The starting design is a 67-residue minibinder that lays its second and third helices against a largely helical face of the Death on curing protein.

Target sequence: MAYRVVWSPKAVEDVEAIAAYIARDSPSYAAAVVQRVIEITSKLSEEAKHGRLIPEIEESTIIEQFAYSYRLIYRIESDIVTVAALIHGKRLLYLTD

Starting design: SRHPRRVLRRAARYIHGPNPRYSIVRIVARIALAAARRRERGEGDDDEVDEVLDSLERIFDIVEENQ

Computed backbone of the complex, before any changes:
Amino acid sequence: MAYRVVWSPKAVEDVEAIAAYIARDSPSYAAAVVQRVIEITSKLSEEAKHGRLIPEIEESTIIEQFAYSYRLIYRIESDIVTVAALIHGKRLLYLTD
Amino acid sequence: SRHPRRVLRRAARYIHGPNPRYSIVRIVARIALAAARRRERGEGDDDEVDEVLDSLERIFDIVEENQ
Repeated sequence: MAYRVVWSPKAVEDVEAIAAYIARDSPSYAAAVVQRVIEITSKLSEEAKHGRLIPEIEESTIIEQFAYSYRLIYRIESDIVTVAALIHGKRLLYLTD
Repeated sequence: SRHPRRVLRRAARYIHGPNPRYSIVRIVARIALAAARRRERGEGDDDEVDEVLDSLERIFDIVEENQ
């Protein structure tokens, strides 16, 4: 099944903030994280269901994949995948609308 | 060693685009300049700069392949 992939404003802000934070001390790691995020999201149109359900919530439409130590969070609804957040792997996800 | 100018010129192609492409410009520029600044301060080396620029060009390759 092919999905249409869209980005929430929060997810864009998350990537920008995380990249800026990492780049202060390790530009190579910042670039690697961003590259991996872009690689994952470029494949979500075909492979969105290959991620994992999120252990701290019971919501079957919200899925994660890891980009190094960061959790890339996205939601599948109908034929749309929404990239929702990027958070550090040790941080708990809070559902906010 | 390579200089970030080429990647920054590639990023500039997106400076007037919609928000997703604008965000890519800001992310790429910040990372490229961070590597250059570390090199200038003696805290990084030419290999770090080259590795960063390779990754940033891969990011643009992926973005352009999925249009």

Every verdict on binding here rests on a predicted structure, so structures and outcomes alike are computed, not measured.

From the binder's second helix, Ile27 rests on target Val15, Glu16 and Val34, Ile31 covers target Pro27, Ala30 and Ala31, and Ser23 and Arg26 make polar contacts with target Glu16. From its third helix, Val52, Ser55, Ile59 and Ile62 follow the target from Pro27 to Glu39. Each step edits the working design, the best binder so far, and only improvements carry forward.

Would E51R with V52F disrupt binding to the target?

Prediction: Yes, binding is severely disrupted. In the binder's third helix, Val52 sits against target Pro27 and Ser28, while Glu51 only grazes that serine. The variant has no reliable pose. Phenylalanine may be too bulky here, though the charge reversal could also contribute.

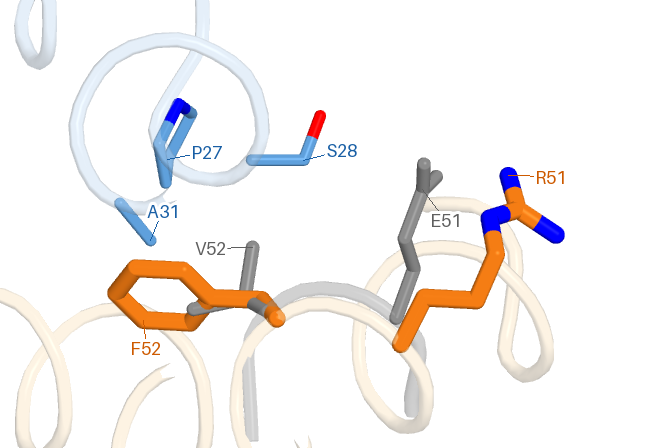
V52F and E51R beside target Pro27, Ser28 and Ala31, with old side chains gray, new ones orange and target residues blue. The close-ups each come from a single predicted structure, whose polar contacts are dashed; the discussion ignores those that don't recur across predictions.

What happens to binding in the variant with R30M and R38E?

Prediction: It likely goes down sharply. In the second helix, binder Met30 keeps arginine's contact with target Ala20 and adds Ala19, but binder Glu38 loses the hydrogen bond to the backbone of target Asp25. Unlike arginine, glutamate cannot donate to a backbone carbonyl, which may be part of the cost.

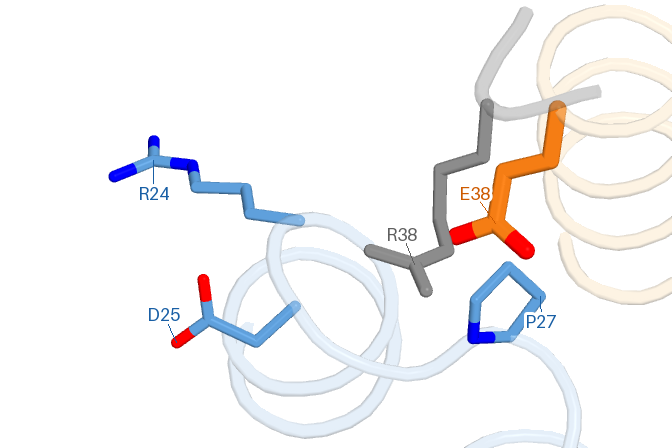
R38E near target Arg24, Asp25 and Pro27.

V52N with S55F: good idea or bad idea for binding?

Prediction: Bad idea; binding drops steeply. The edits replace a binder valine that lies on target Pro27 and a serine that hydrogen-bonds to target Gln35. No convincing pose emerges, so the effects of added polarity and added bulk cannot be separated.

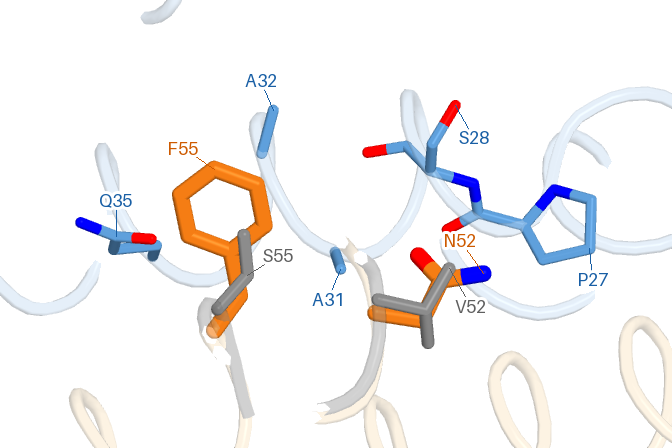
S55F and V52N laid onto the earlier pose, near target Pro27, Ser28, Ala31 and Gln35.

Does S23Q with I59V weaken the interaction between the binder and the target?

Prediction: No, the interaction tightens. Binder Gln23 trades serine's hydrogen bond to target Glu16 for packing on Val12, and the smaller binder Val59 meets target Gln35 and Ile38 instead of Val34 and Gln35. Binder Pro20, Arg21 and Ile24 gain contacts with target Val12, Ile38 and Trp7 respectively, while binder Arg26 loses its salt bridge. The new nonpolar packing plausibly outweighs the losses. Both edits enter the working design.

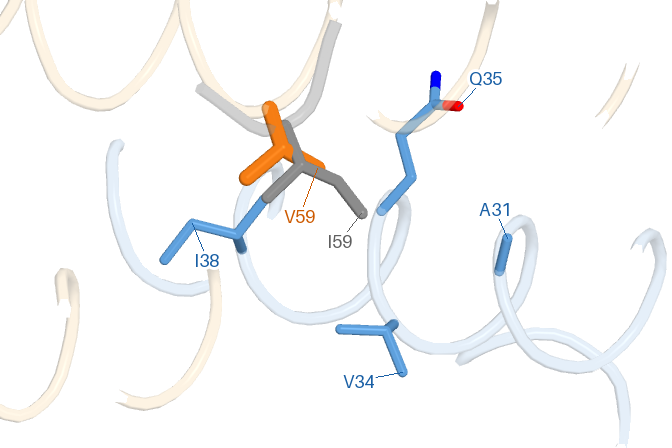
I59V among target Ala31, Val34, Gln35 and Ile38.

Does R30L with E48L undermine what the working design already does well?

Prediction: Yes, it undermines it badly. Binder Arg30 now forms the salt bridge with target Glu16, and binder Glu48 lies against target Pro27. With two leucines, the binder cannot be placed reliably. Losing the charge pair is a plausible cause, though neither edit is tested alone.

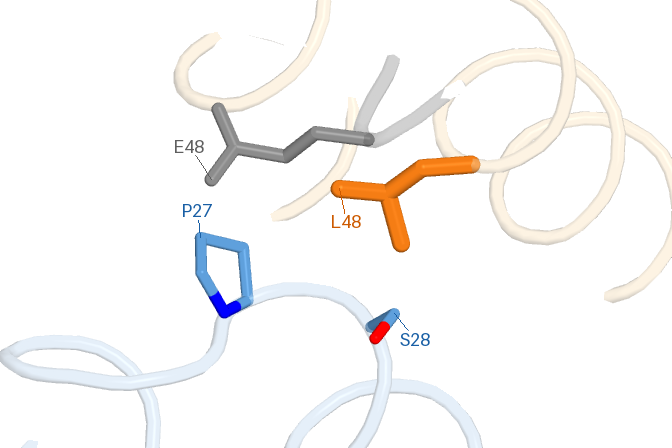
E48L beside target Pro27 and Ser28.

Would I27Y disrupt binding to the target?

Prediction: Yes, binding is greatly disrupted. Binder Tyr27 touches target Val15 and Glu16 just as isoleucine does, but binder Arg21 leaves target Ile38. Those changes hardly explain so large a drop; the ring may be too big for this spot on the second helix.

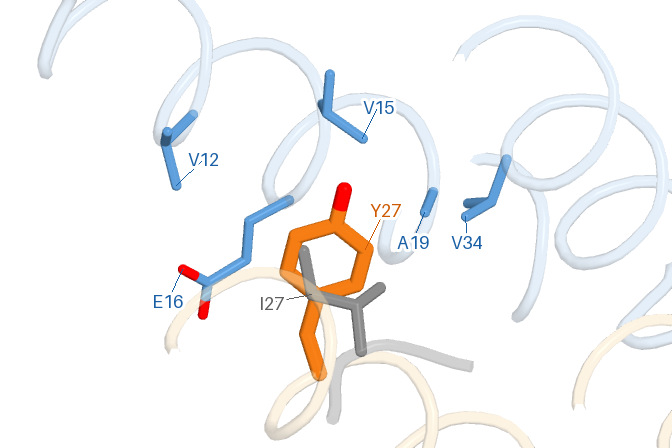
I27Y among target Val12, Val15, Glu16, Ala19 and Val34.

What happens to binding in the S55P variant?

Prediction: It likely falls a long way. Binder Pro55 stays against target Ala31 and Gln35 but loses serine's hydrogen bond to the latter, and contacts with target Val12 and Val34 slip elsewhere. Proline also lacks the backbone hydrogen that a helix uses, so it may strain the third helix.

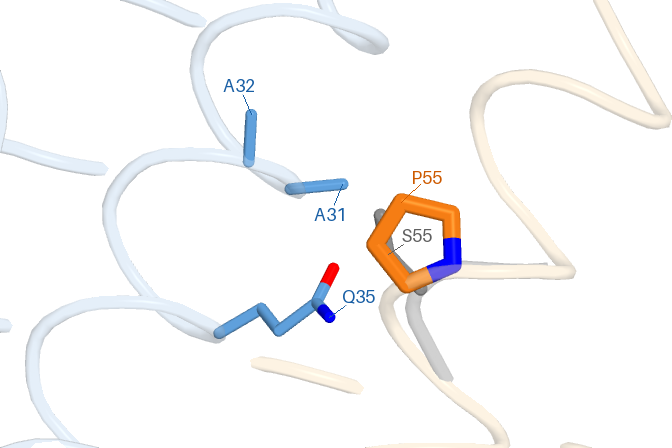
S55P next to target Ala31, Ala32 and Gln35.

I31E: good idea or bad idea for binding?

Prediction: Bad idea; binding drops heavily. Binder Ile31 covers target Pro27 and Ala30, whereas glutamate finds no lasting partner. The pose shifts, and binder Pro20 leaves target Trp7 and Val12. The nonpolar patch probably offers nothing to offset the cost of burying a charge.

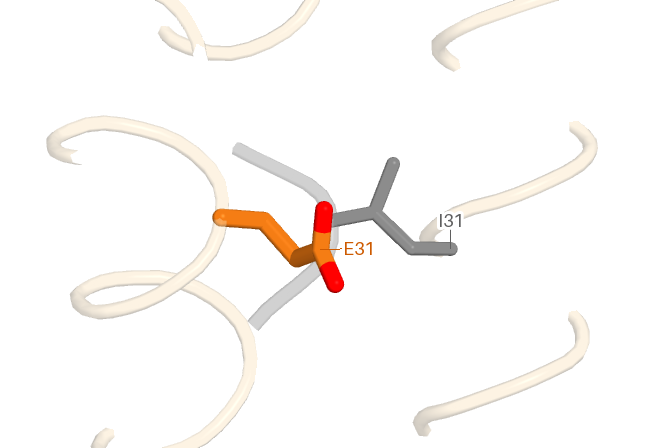
I31E with the old binder laid onto the new pose and no target residue close enough to draw.

Does I31W with V52D weaken the interaction?

Prediction: Yes, it weakens it drastically. Binder Ile31 and Val52 meet target Pro27 from different helices, and replacing both leaves no trustworthy pose. A large ring and a negative charge could each spoil that nonpolar fit.

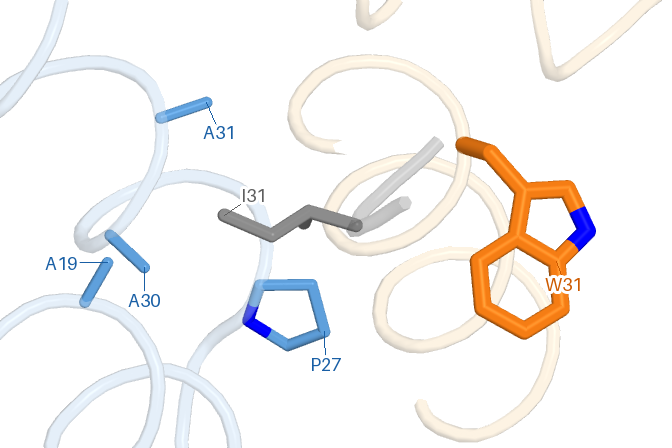
I31W laid onto the earlier pose, near target Ala19, Pro27, Ala30 and Ala31.

Does I27H undermine what the working design does well against the target?

Prediction: Yes, and by a wide margin. Binder His27 gains a hydrogen bond to the backbone of target Glu16 but gives up isoleucine's contact with Val15, and binder Arg30 loses its salt bridge. As with tyrosine, a ring seems a poor substitute for a branched aliphatic side chain.

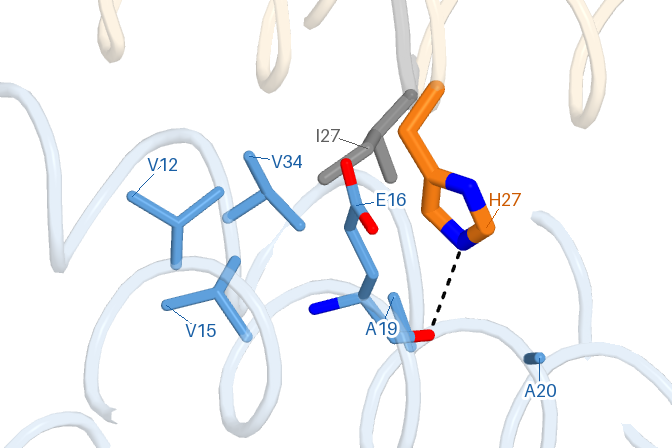
I27H near target Val15, Glu16, Ala19 and Ala20.

Would I24Y disrupt binding to the target?

Prediction: Yes, binding is reduced. Early in the second helix, binder Ile24 spans target Trp7 and Ile38, and tyrosine keeps only Ile38. Binder Pro20 also loses target Trp7 and Val12, suggesting that the larger side chain unsettles this end of the interface.

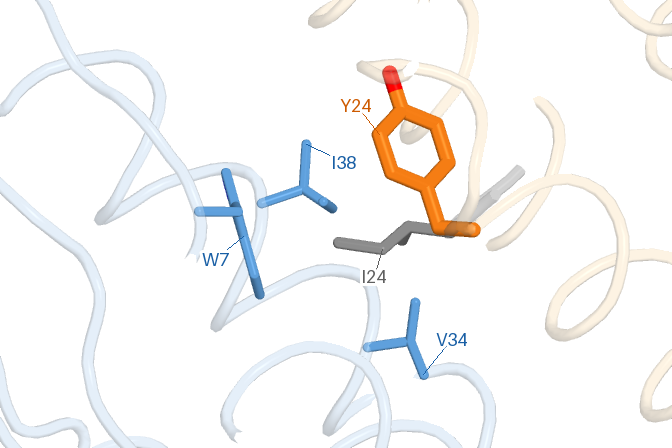
I24Y beside target Trp7, Val34 and Ile38.

What happens to binding in the N66G variant?

Prediction: It likely stays put. Binder Asn66, at the end of the third helix, only brushes target Ser42, and glycine makes no consistent contact. There seems to be little to lose here, and the working design keeps asparagine.

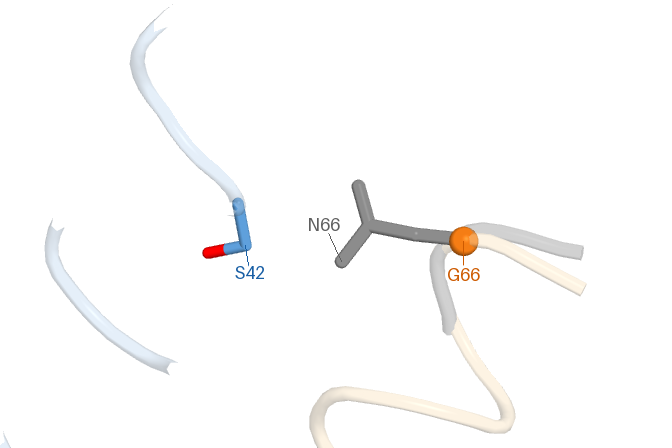
N66G near target Ser42.

I27F: good idea or bad idea for binding?

Prediction: Bad idea; binding drops sharply. Binder Phe27 keeps target Glu16 but loses Val15, and binder Arg21 again leaves target Ile38. Since a wholly nonpolar ring also fares poorly, shape is a likelier problem at this position than polarity.

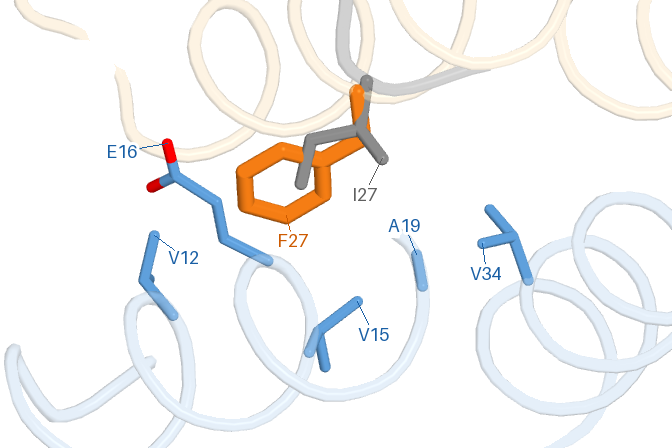
I27F among target Val12, Val15, Glu16, Ala19 and Val34.

Does R21I with S55F weaken the interaction?

Prediction: Yes, it weakens it. Binder Ile21 gives up arginine's contact with target Ile38 and merely skims Trp7. Binder Phe55 adds target Ala32 to its contacts but cannot hydrogen-bond to Gln35. Either loss could matter. Because phenylalanine allows a pose here, V52N may have contributed to the earlier loss of one.

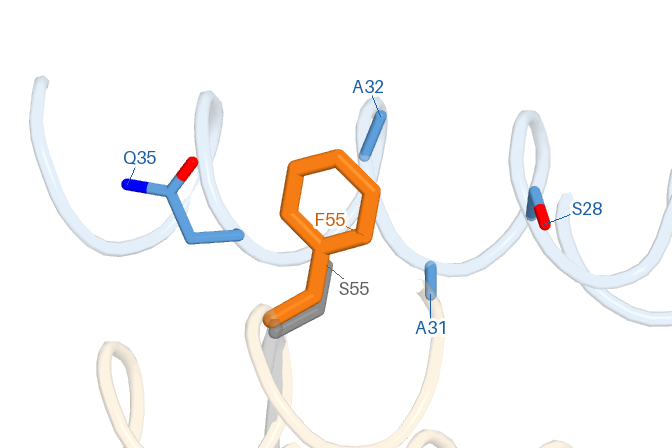
S55F beside target Ser28, Ala31, Ala32 and Gln35.

Does I31F with V52T undermine what the working design already does well?

Prediction: Yes, it undermines it severely. Binder Phe31 reaches target Ala19 and Ala23, and binder Thr52 hydrogen-bonds to the backbone of target Ser28, but both let go of target Pro27. Binder Ile27 also loses target Val15. The new contacts apparently cannot replace that packing.

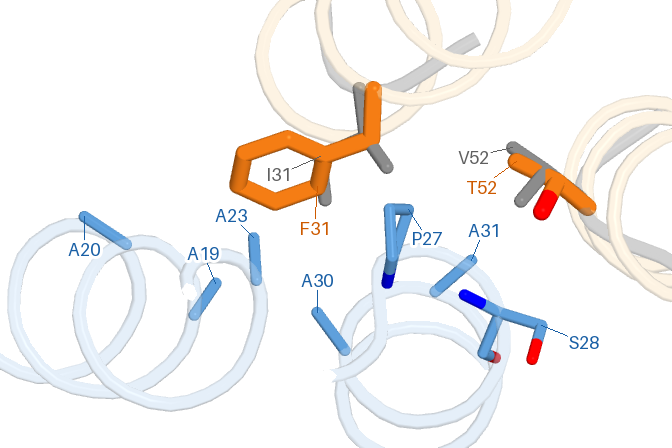
I31F and V52T near target Ala19, Ala23, Pro27, Ser28 and Ala30.

Would G44I disrupt binding to the target?

Prediction: No, it enhances binding. Binder Gly44, in the loop between the two contacting helices, has no stable partner, while isoleucine just reaches target Pro27. Binder Arg38 gains a hydrogen bond to the backbone of target Ala23, and binder Glu48 bonds to the backbone and side chain of target Ser28. The benefit may therefore be largely indirect. G44I joins the working design.

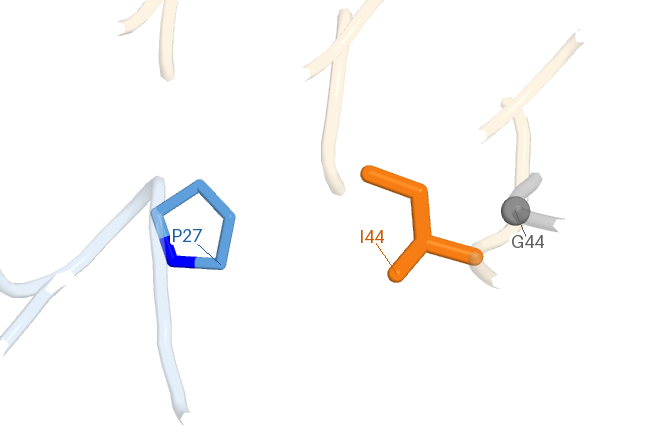
G44I near target Pro27.

What happens to binding in the variant with A35S and F60L?

Prediction: It likely goes up. Binder Ser35 grazes target Pro27 just as alanine does, and neither phenylalanine nor leucine at binder position 60 holds a target contact. Binder Val52 picks up target Ala31, but the contacts otherwise leave the gain unexplained. Both edits carry forward.

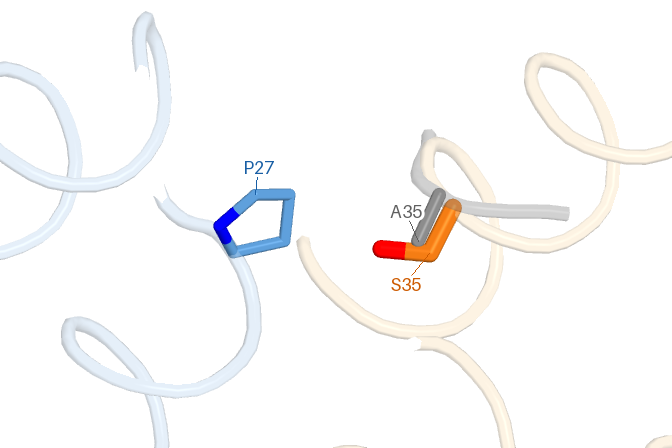
A35S beside target Pro27.

Q23F with I24F: good idea or bad idea for binding?

Prediction: Bad idea; binding drops. Binder Phe23 keeps glutamine's contact with target Val12, while binder Phe24 retains target Trp7, Val15 and Ile38 and adds Val34 and Val37. The contacts do not explain the decline, although it echoes the result for tyrosine at position 24.

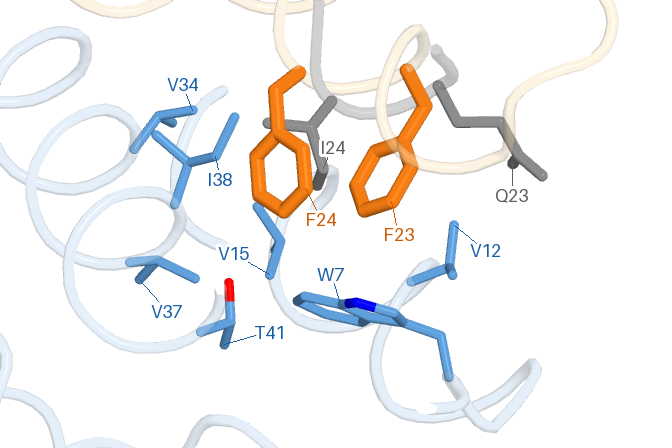
I24F and Q23F among target Trp7, Val12, Val15, Val34, Val37 and Ile38.

Does E48Y weaken the interaction between the binder and the target?

Prediction: Yes, the interaction weakens. Binder Glu48, early in the third helix, rests on target Pro27 and hydrogen-bonds to Ser28, whereas tyrosine scarcely reaches that serine. A carboxylate probably suits this spot because backbone donors lie exposed at the start of a target helix.

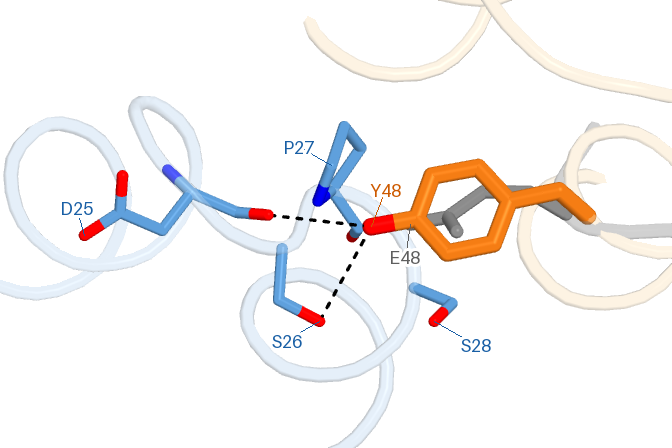
E48Y near target Asp25, Ser26, Pro27 and Ser28.

The best design overall carries S23Q, A35S, G44I, I59V and F60L. It is predicted to bind far better than the start, and its interface is modelled with confidence.

Final design: SRHPRRVLRRAARYIHGPNPRYQIVRIVARIALASARRRERGEIDDDEVDEVLDSLERVLDIVEENQ

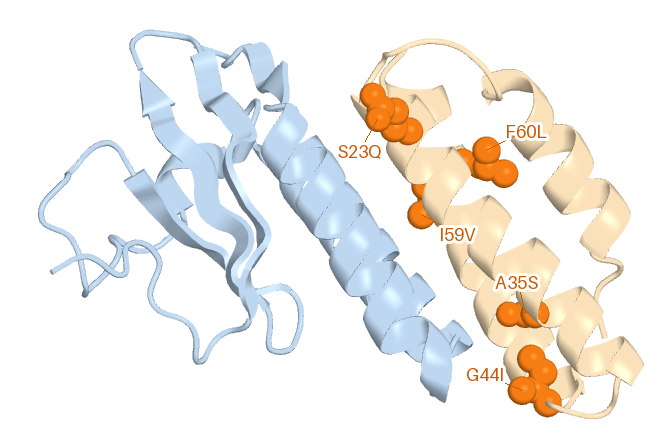
The final complex, with the target pale blue, the binder pale orange and side chains that differ from the start as orange spheres.

Against this target, the predictions favor branched aliphatic side chains of modest size. Binder Ile24 and Ile27 cover the region around target Trp7, Val15 and Ile38, binder Ile31 and Val52 flank target Pro27, and binder Val59 and Ile62 meet target Ile38. Single edits support the three second-helix isoleucines, while the case for binder Val52 rests on paired edits.

Around that core, they favor polar residues with specific partners: binder Arg30 with target Glu16, binder Arg38 with the target backbone, binder Glu48 with target Ser28, and binder Ser55 with target Gln35. Isoleucine is preferred to glycine at binder loop position 44, and the binder's Gln23 with Val59, and Ser35 with Leu60, are favored as pairs.

The predictions argue against rings at binder positions 24 and 27, a negative charge at 31, tyrosine at 48 and proline at 55. With less certainty, they also disfavor rings at 31 and bulky or polar replacements at 52.